Client: The target is the bifunctional chorismate mutase/prephenate dehydratase from Enterobacteriaceae: METGQADYAVVPIENTSSGAINDVYDLLQHTSLSIVGEMTLTIDHCLLVSGTTDLSTINTVYSHPQPFQQCSKFLNRYPHWKIEYTESTSAAMEKVAQAKSPHVAALGSEAGGTLYGLQVLERIEANQRQNFTRFVVLRT

The starting antibody Fv is: VH: EVKLQESGPSLVKPSQTLSLTCSVTGDSDDIPLWSWIRQFPGNRLEYMGFVDFRGQSLYNPSLKSRISITRDTSKNQYYLDLNSVTTEDTAVYYCANWDGDYWGQGTTVTVSS VL: DIELTQSPATLSVTPGNSVSISCRASQSVTDVFGQNQLFWYQQKSHESPRLLIKYASELESGIPSRFSGSGSGTDFTLSINSVETEDLAVYFCQQSLYWPVTFGGGTKLEIK

Modelled complex:
């Protein structure tokens, strides 16, 4: 919280893998805190790069099998890109961060990219319905 | 409806290559990753690897250079080759998609003299 | 490789009672999106595995609602409410967050 003048909390109440998060739902029923907002974060895969580049410069993409499967329709638009499998999306992001090359990208979350100092080049629509997490904003 | 069926020999001699085919029928155009999984006597499952929508493959390190998984998209067929087999490769072999909602019936392969 | 440890190895239950099966991962299988890359399969005698639960808690289409899954991180549970005789099977958990994909050793459910 950057204001430092009010205590806000952002808590997850639902996501696509768990549905409603029952423990948080039960807490909300017993609290005197006020719900002052709601937000939904769509969990899309991102093409993550270490610096300024563009799609025509990319030739290699790293990720785990799951993001590649979910984004196969997008990746088929760029058949000249080499796809390279890694043990995890974190491993892919580390490789791209260390390479410091305009030719390589990782496929993974924006949050993971930020952790490794990577920038989002493209947000990718997955082949199927997007994953999401719904949050409520609470205030004292 | 997508259906998978494994075919190939039920008996293979030690040191030979085990070759299996997975034939896929139905509307499978949206399935990008196709896998081979085996089940040893005593029920233990081992994920062997997959071939992807680009024809690239990824293999379990435990199988190293012994394994090859390939595809023929014109026939909608997926292949497993396992080289230099031993009696420890005796198992039921399944093909399946990555998400695991489609499995073949399985084919039993015995490695014996 | 991520090791998945299932407990108990064998369960024996009277129809109508409920059971729980545990799967413990050697490290977290929850991804950065908060999604659990943990799956449950049922395998009846002489059949291929059948997917029951996706992402730890999402019931696969066509699976009876008496099956449910829960957990996150390293600890997961498959629950069967009011067990039926057709539920006689071996149950496996599987993780797909880290390559290679791994399975638990299985839990055999016996019906009294």

Consultant: All structures and outcomes here are computed predictions, not measurements.

Client: The first design makes H:F50Y and L:G34D, numbering sequentially along the heavy (H:), light (L:) and unprefixed target chains. Does it outperform the start?

Consultant: No, it is predicted to do far worse. H:F50 in CDR-H2 rests against the target's P65 and Y85, while L:G34 in CDR-L1 has no stable contact. The variant cannot be placed reliably, so contacts don't reveal whether the added hydroxyl or the new charge is responsible. The start remains the working design.

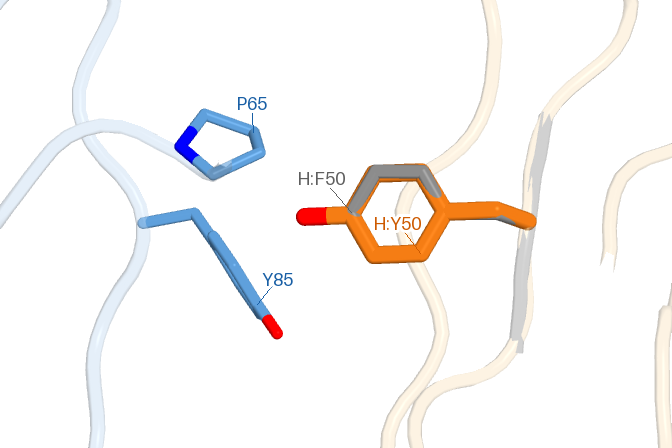
H:F50Y is overlaid on the earlier pose beside P65 and Y85, with the old side chain gray, the new one orange and target residues blue. Only one of the repeated predictions is pictured each time, with dashes for its possible hydrogen bonds; only those that persist from model to model count as bonds in the text.

Client: With H:L58Y and L:L97K, is binding tightened or loosened?

Consultant: Tightened, by the look of the prediction, so both enter the working design. In CDR-H2, H:L58 touches only Y85, whereas tyrosine reaches P65 too. In CDR-L3, L:K97 keeps leucine's backbone hydrogen bond to H64. The broader aromatic packing probably helps, though neither change is isolated.

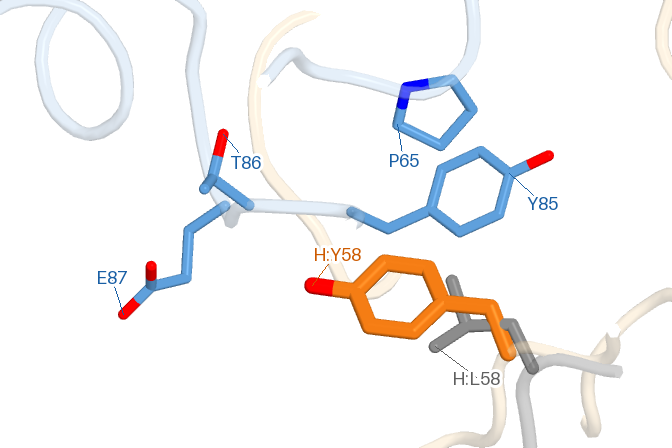
H:L58Y is shown with P65, Y85, T86 and E87.

Client: Which way does binding move with H:D52M and H:R54K?

Consultant: Sharply downward in the prediction, so neither stays. In CDR-H2, H:D52 hydrogen-bonds to Y85, and H:R54 bonds to the backbone of L75, Y78 and W81 while lying against P79 and I83. No dependable pose emerges, but methionine lacks aspartate's oxygens, and lysine probably cannot reproduce arginine's spread of hydrogen bonds.

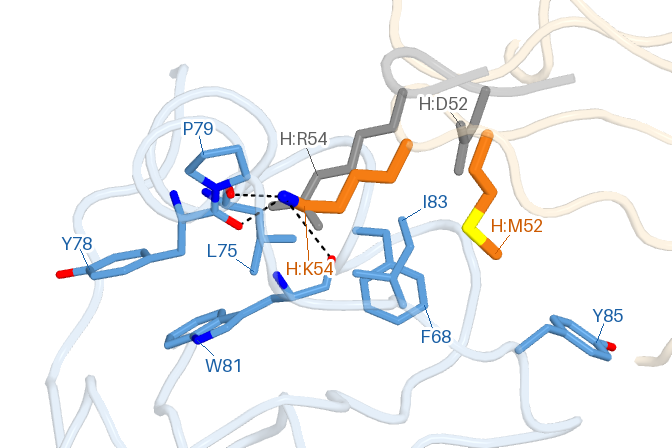
H:D52M and H:R54K appear with L75, Y78, W81 and Y85.

Client: How do H:R54Q and L:S96T fare against the working design?

Consultant: They are predicted to fare far worse and are dropped. Glutamine retains only the W81 backbone bond and the I83 contact. L:T96 in CDR-L3 bonds to H64 through its backbone just as serine does, which points to the lost arginine network as the likelier cause.

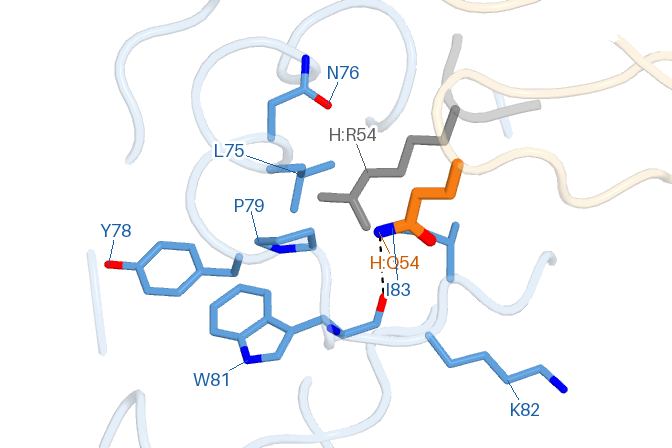
H:R54Q is shown with L75, Y78, P79, W81 and I83.

Client: Is it correct that H:F50L with L:F33H outperforms the working design?

Consultant: No, predicted performance is on par, and the working design stands. H:L50 keeps P65 but loses Y85. In CDR-L1, L:F33 meets L41, I43 and S109, while histidine meets only S109. L:W99 gains contact with P65, so the lost packing may be either dispensable or offset.

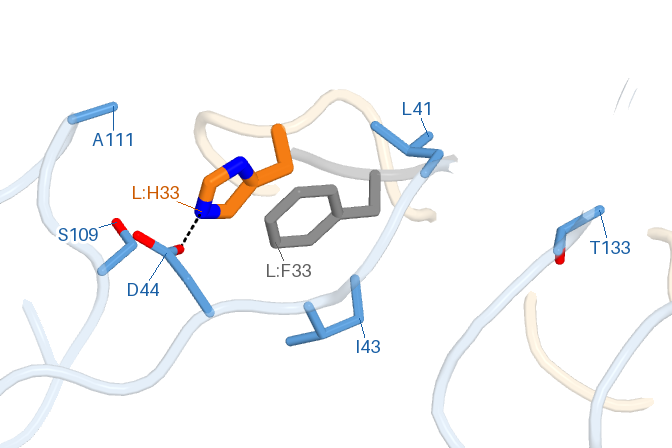
L:F33H appears with L41, I43 and S109.

Client: Do H:Y58R and L:W99Y tighten or loosen binding?

Consultant: They loosen it in the model, so both are left behind. H:R58 keeps Y85 and bonds to the T86 backbone, but gives up P65. In CDR-L3, L:Y99 preserves the backbone bond with E87 without tryptophan's packing there. Elsewhere, L:V32 gains contacts, while H:W98 loses H64 and L:F33 loses L41. Either change could be costly.

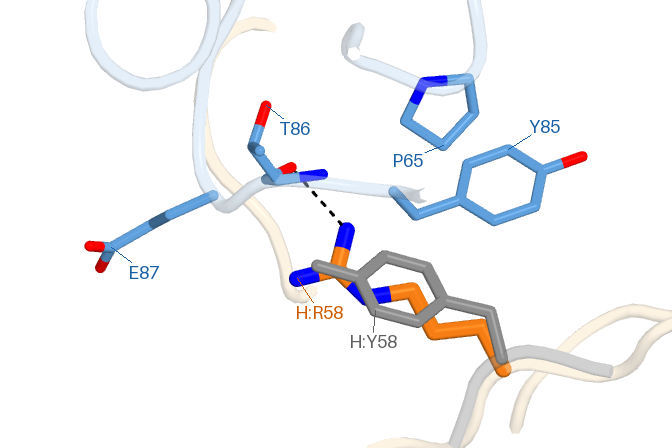
H:Y58R is shown with P65, Y85 and T86.

Client: What is the direction for H:Y58E alone?

Consultant: Downward: predicted binding deteriorates, so tyrosine stays. Glutamate still touches Y85 but not P65, and L:F33 slips off L41. This single change suggests that an aromatic ring suits the proline and tyrosine surface better than a flexible, charged side chain.

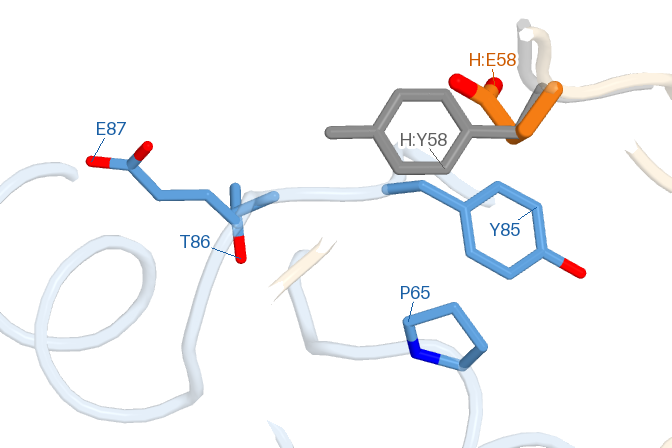
H:Y58E appears with P65, Y85, T86 and E87.

Client: How does a design with H:F53T and L:W99R fare?

Consultant: Worse, the prediction says, and it is set aside. H:F53 in CDR-H2 covers S72, L75, N76 and I83, whereas the small threonine only grazes N76. L:R99 keeps both the backbone bond and the packing with E87. The missing phenyl ring is the likelier cause, although the pose shifts and other contacts change too.

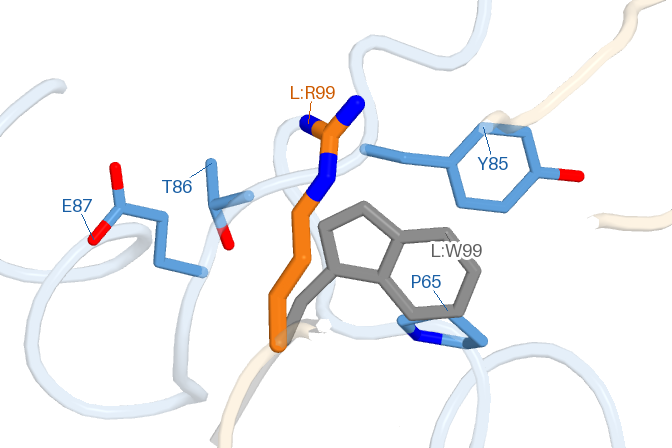
L:W99R is shown with P65, Y85, T86 and E87.

Client: Do H:L33F and H:Y58N beat the working design?

Consultant: No, they are expected to underperform, so neither is kept. In CDR-H1, H:F33 adds F68 and Y85 to leucine's contacts with P65 and Q69. H:N58, however, loses P65, as arginine and glutamate do. That loss may outweigh the added packing, but the phenylalanine's own effect is unknown.

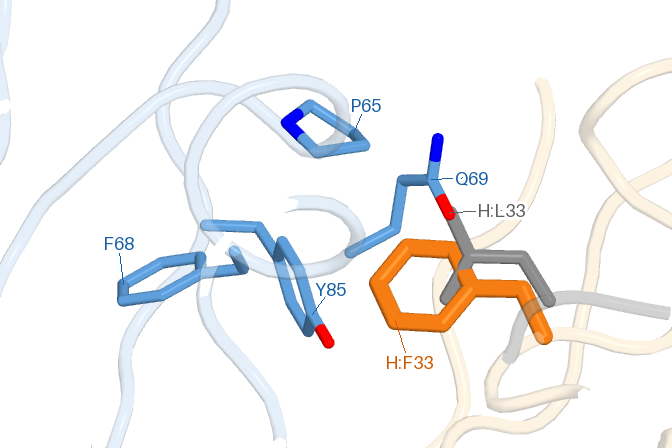
H:L33F appears with P65, F68, Q69 and Y85.

Client: With H:P32F and H:Q56N, is binding tighter or looser?

Consultant: Looser, as modelled, and the working design is unchanged. H:F32 in CDR-H1 touches Q69 and S72, just as proline does. In CDR-H2, H:Q56 bonds to the I83 backbone, while the shorter asparagine merely brushes I83 and Y85. Losing that bond, or proline's rigidity, may cost more than new light-chain contacts with S17 and S18 return.

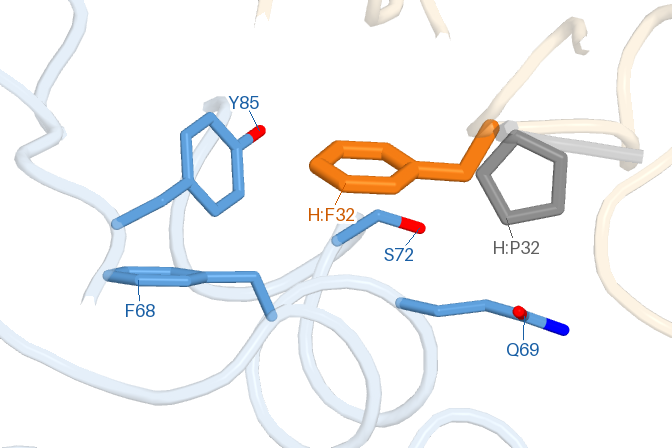
H:P32F is shown with F68, Q69, S72 and Y85.

Client: Where do H:D52F and L:K97G take binding?

Consultant: Downward in the prediction, so both are discarded. H:F52 trades the Y85 hydrogen bond for packing against F68, S72 and L75, and its neighbour H:F53 loses L75. L:G97 no longer bonds to H64, perhaps because glycine makes the loop more flexible. New contacts, including those of H:Q56 with Y85, apparently don't compensate.

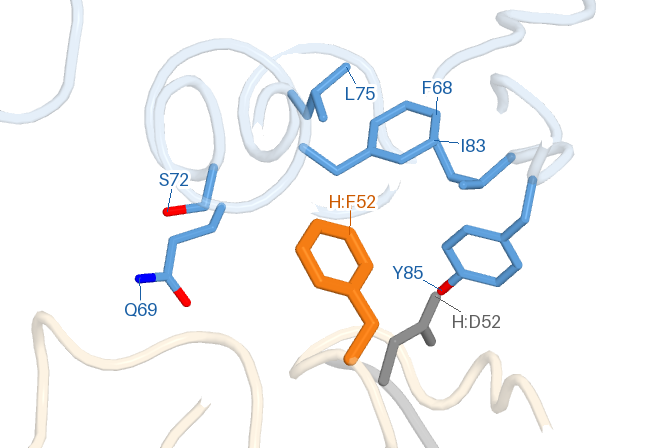
H:D52F appears with F68, S72, L75 and Y85.

Client: Briefly, how do H:F50L and H:D52L fare?

Consultant: Far worse by prediction, and neither is adopted. Both original residues touch Y85, and the variant has no trustworthy pose to inspect. Since H:F50L seems tolerated alongside L:F33H, suspicion falls on removing aspartate's hydrogen bond, or on disturbing both Y85 contacts together.

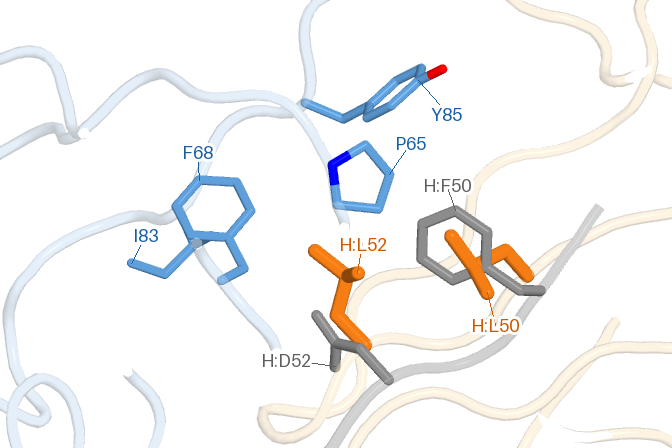
H:F50L and H:D52L are shown with P65, F68, I83 and Y85.

Client: Would you say L:F33D with L:K97F outperforms the working design?

Consultant: Yes, it is predicted to, and it becomes the working design. L:D33 exchanges packing against L41, I43 and S109 for a hydrogen bond to S109, and L:V32 gains A111. L:F97 loses the H64 bond and only skims H64, E87 and S88. A polar partner for S109 plausibly helps, but the two changes cannot be separated.

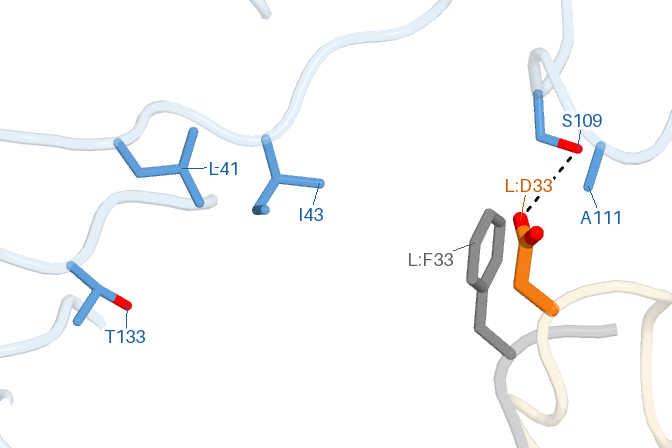
L:F33D appears with L41, I43, S109 and A111.

Client: Is binding tightened or loosened by H:F50W and L:Y55T?

Consultant: Greatly loosened, going by the prediction, so neither carries forward. H:W50 still meets P65 and Y85, but L:T55 in CDR-L2 loses tyrosine's hydrogen bond to Q66. H:W98 also loses its Q66 bond, and H:F53 and H:Q56 let go of I83. Threonine may be too short, and the bulkier tryptophan may displace its neighbours.

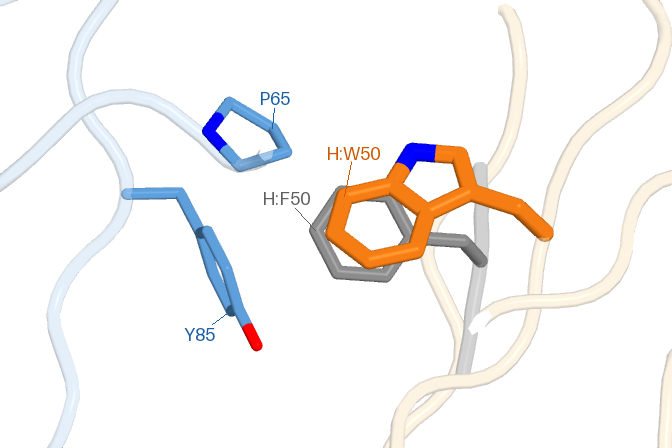
H:F50W is shown with P65 and Y85.

Client: In which direction do H:L33I and H:D99W move binding?

Consultant: Downward, as computed, so the working design holds. H:I33 keeps Q69 but loses P65. In CDR-H3, H:W99 replaces aspartate's hydrogen bond to Q69 with packing against Q66, Q69 and Q70, while L:Q37 takes over from L:Y55 in bonding to Q66. These glutamines may prefer a polar partner, though the lost P65 contact could also matter.

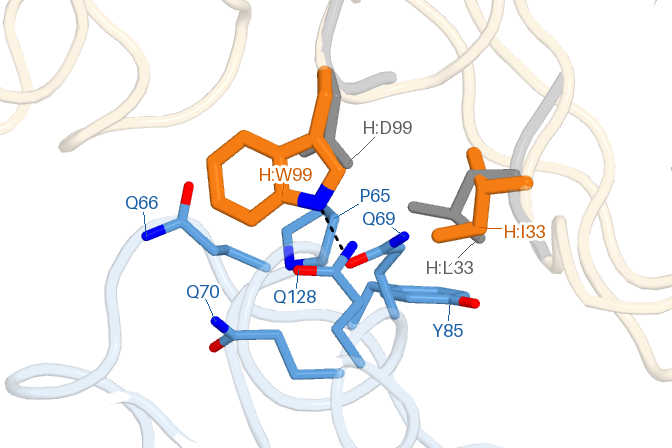
H:L33I and H:D99W appear with P65, Q66, Q69 and Q70.

Client: How does L:Y98I compare with the working design?

Consultant: It is predicted to fare better and is kept. In CDR-L3, tyrosine lies against S88, while the smaller isoleucine has only glancing contact with H64, E87 and S88. The contacts don't explain this gain.

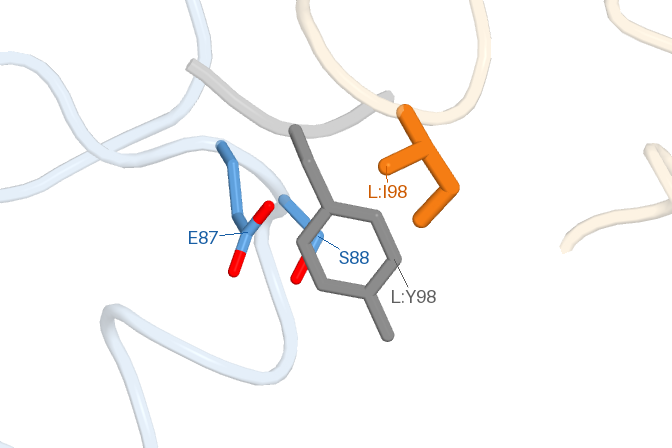
L:Y98I is shown with E87 and S88.

Client: Which design is best overall?

Consultant: The one carrying H:L58Y, L:F33D, L:L97F and L:Y98I, which is predicted to bind far better than the start. In its confidently modelled interface, H:Y58 also bonds to the backbone of T86 and E87, and L:F97 shows the backbone bond to H64.

Its sequence is: VH: EVKLQESGPSLVKPSQTLSLTCSVTGDSDDIPLWSWIRQFPGNRLEYMGFVDFRGQSYYNPSLKSRISITRDTSKNQYYLDLNSVTTEDTAVYYCANWDGDYWGQGTTVTVSS VL: DIELTQSPATLSVTPGNSVSISCRASQSVTDVDGQNQLFWYQQKSHESPRLLIKYASELESGIPSRFSGSGSGTDFTLSINSVETEDLAVYFCQQSFIWPVTFGGGTKLEIK

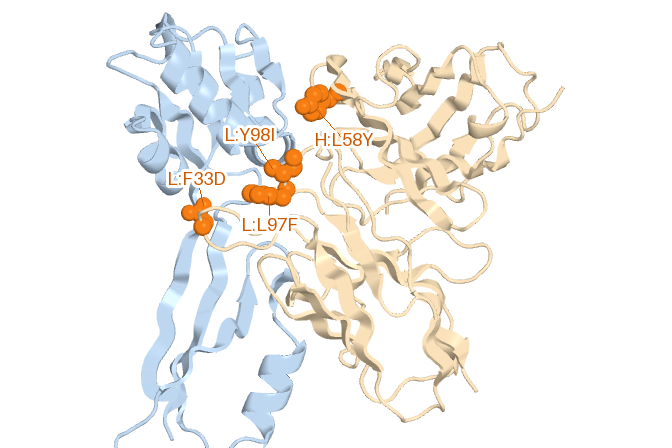
The final complex shows the target in pale blue and the binder in pale orange, with side chains that differ from the start as orange spheres.

Client: What does this target want from a binder?

Consultant: The predictions favor a CDR-H2 that combines aromatic packing with well-placed hydrogen bonds. Tyrosine at H:58, spanning P65 and Y85, has the most direct support. Paired changes suggest keeping H:D52 for Y85, H:F53 against the helix around L75, and H:R54 and H:Q56 for the target's backbone. They also favor polar partners for Q69, Q66 and S109, supplied by H:D99, L:Y55 and L:D33. In CDR-L3, backbone bonds engage H64 and E87, and isoleucine is preferred over tyrosine at L:98.

The predictions argue against enlarging H:F50, shortening side chains that reach the target's backbone, and trading hydrogen bonds for hydrophobic bulk. Touching more of this target does not by itself improve predicted binding.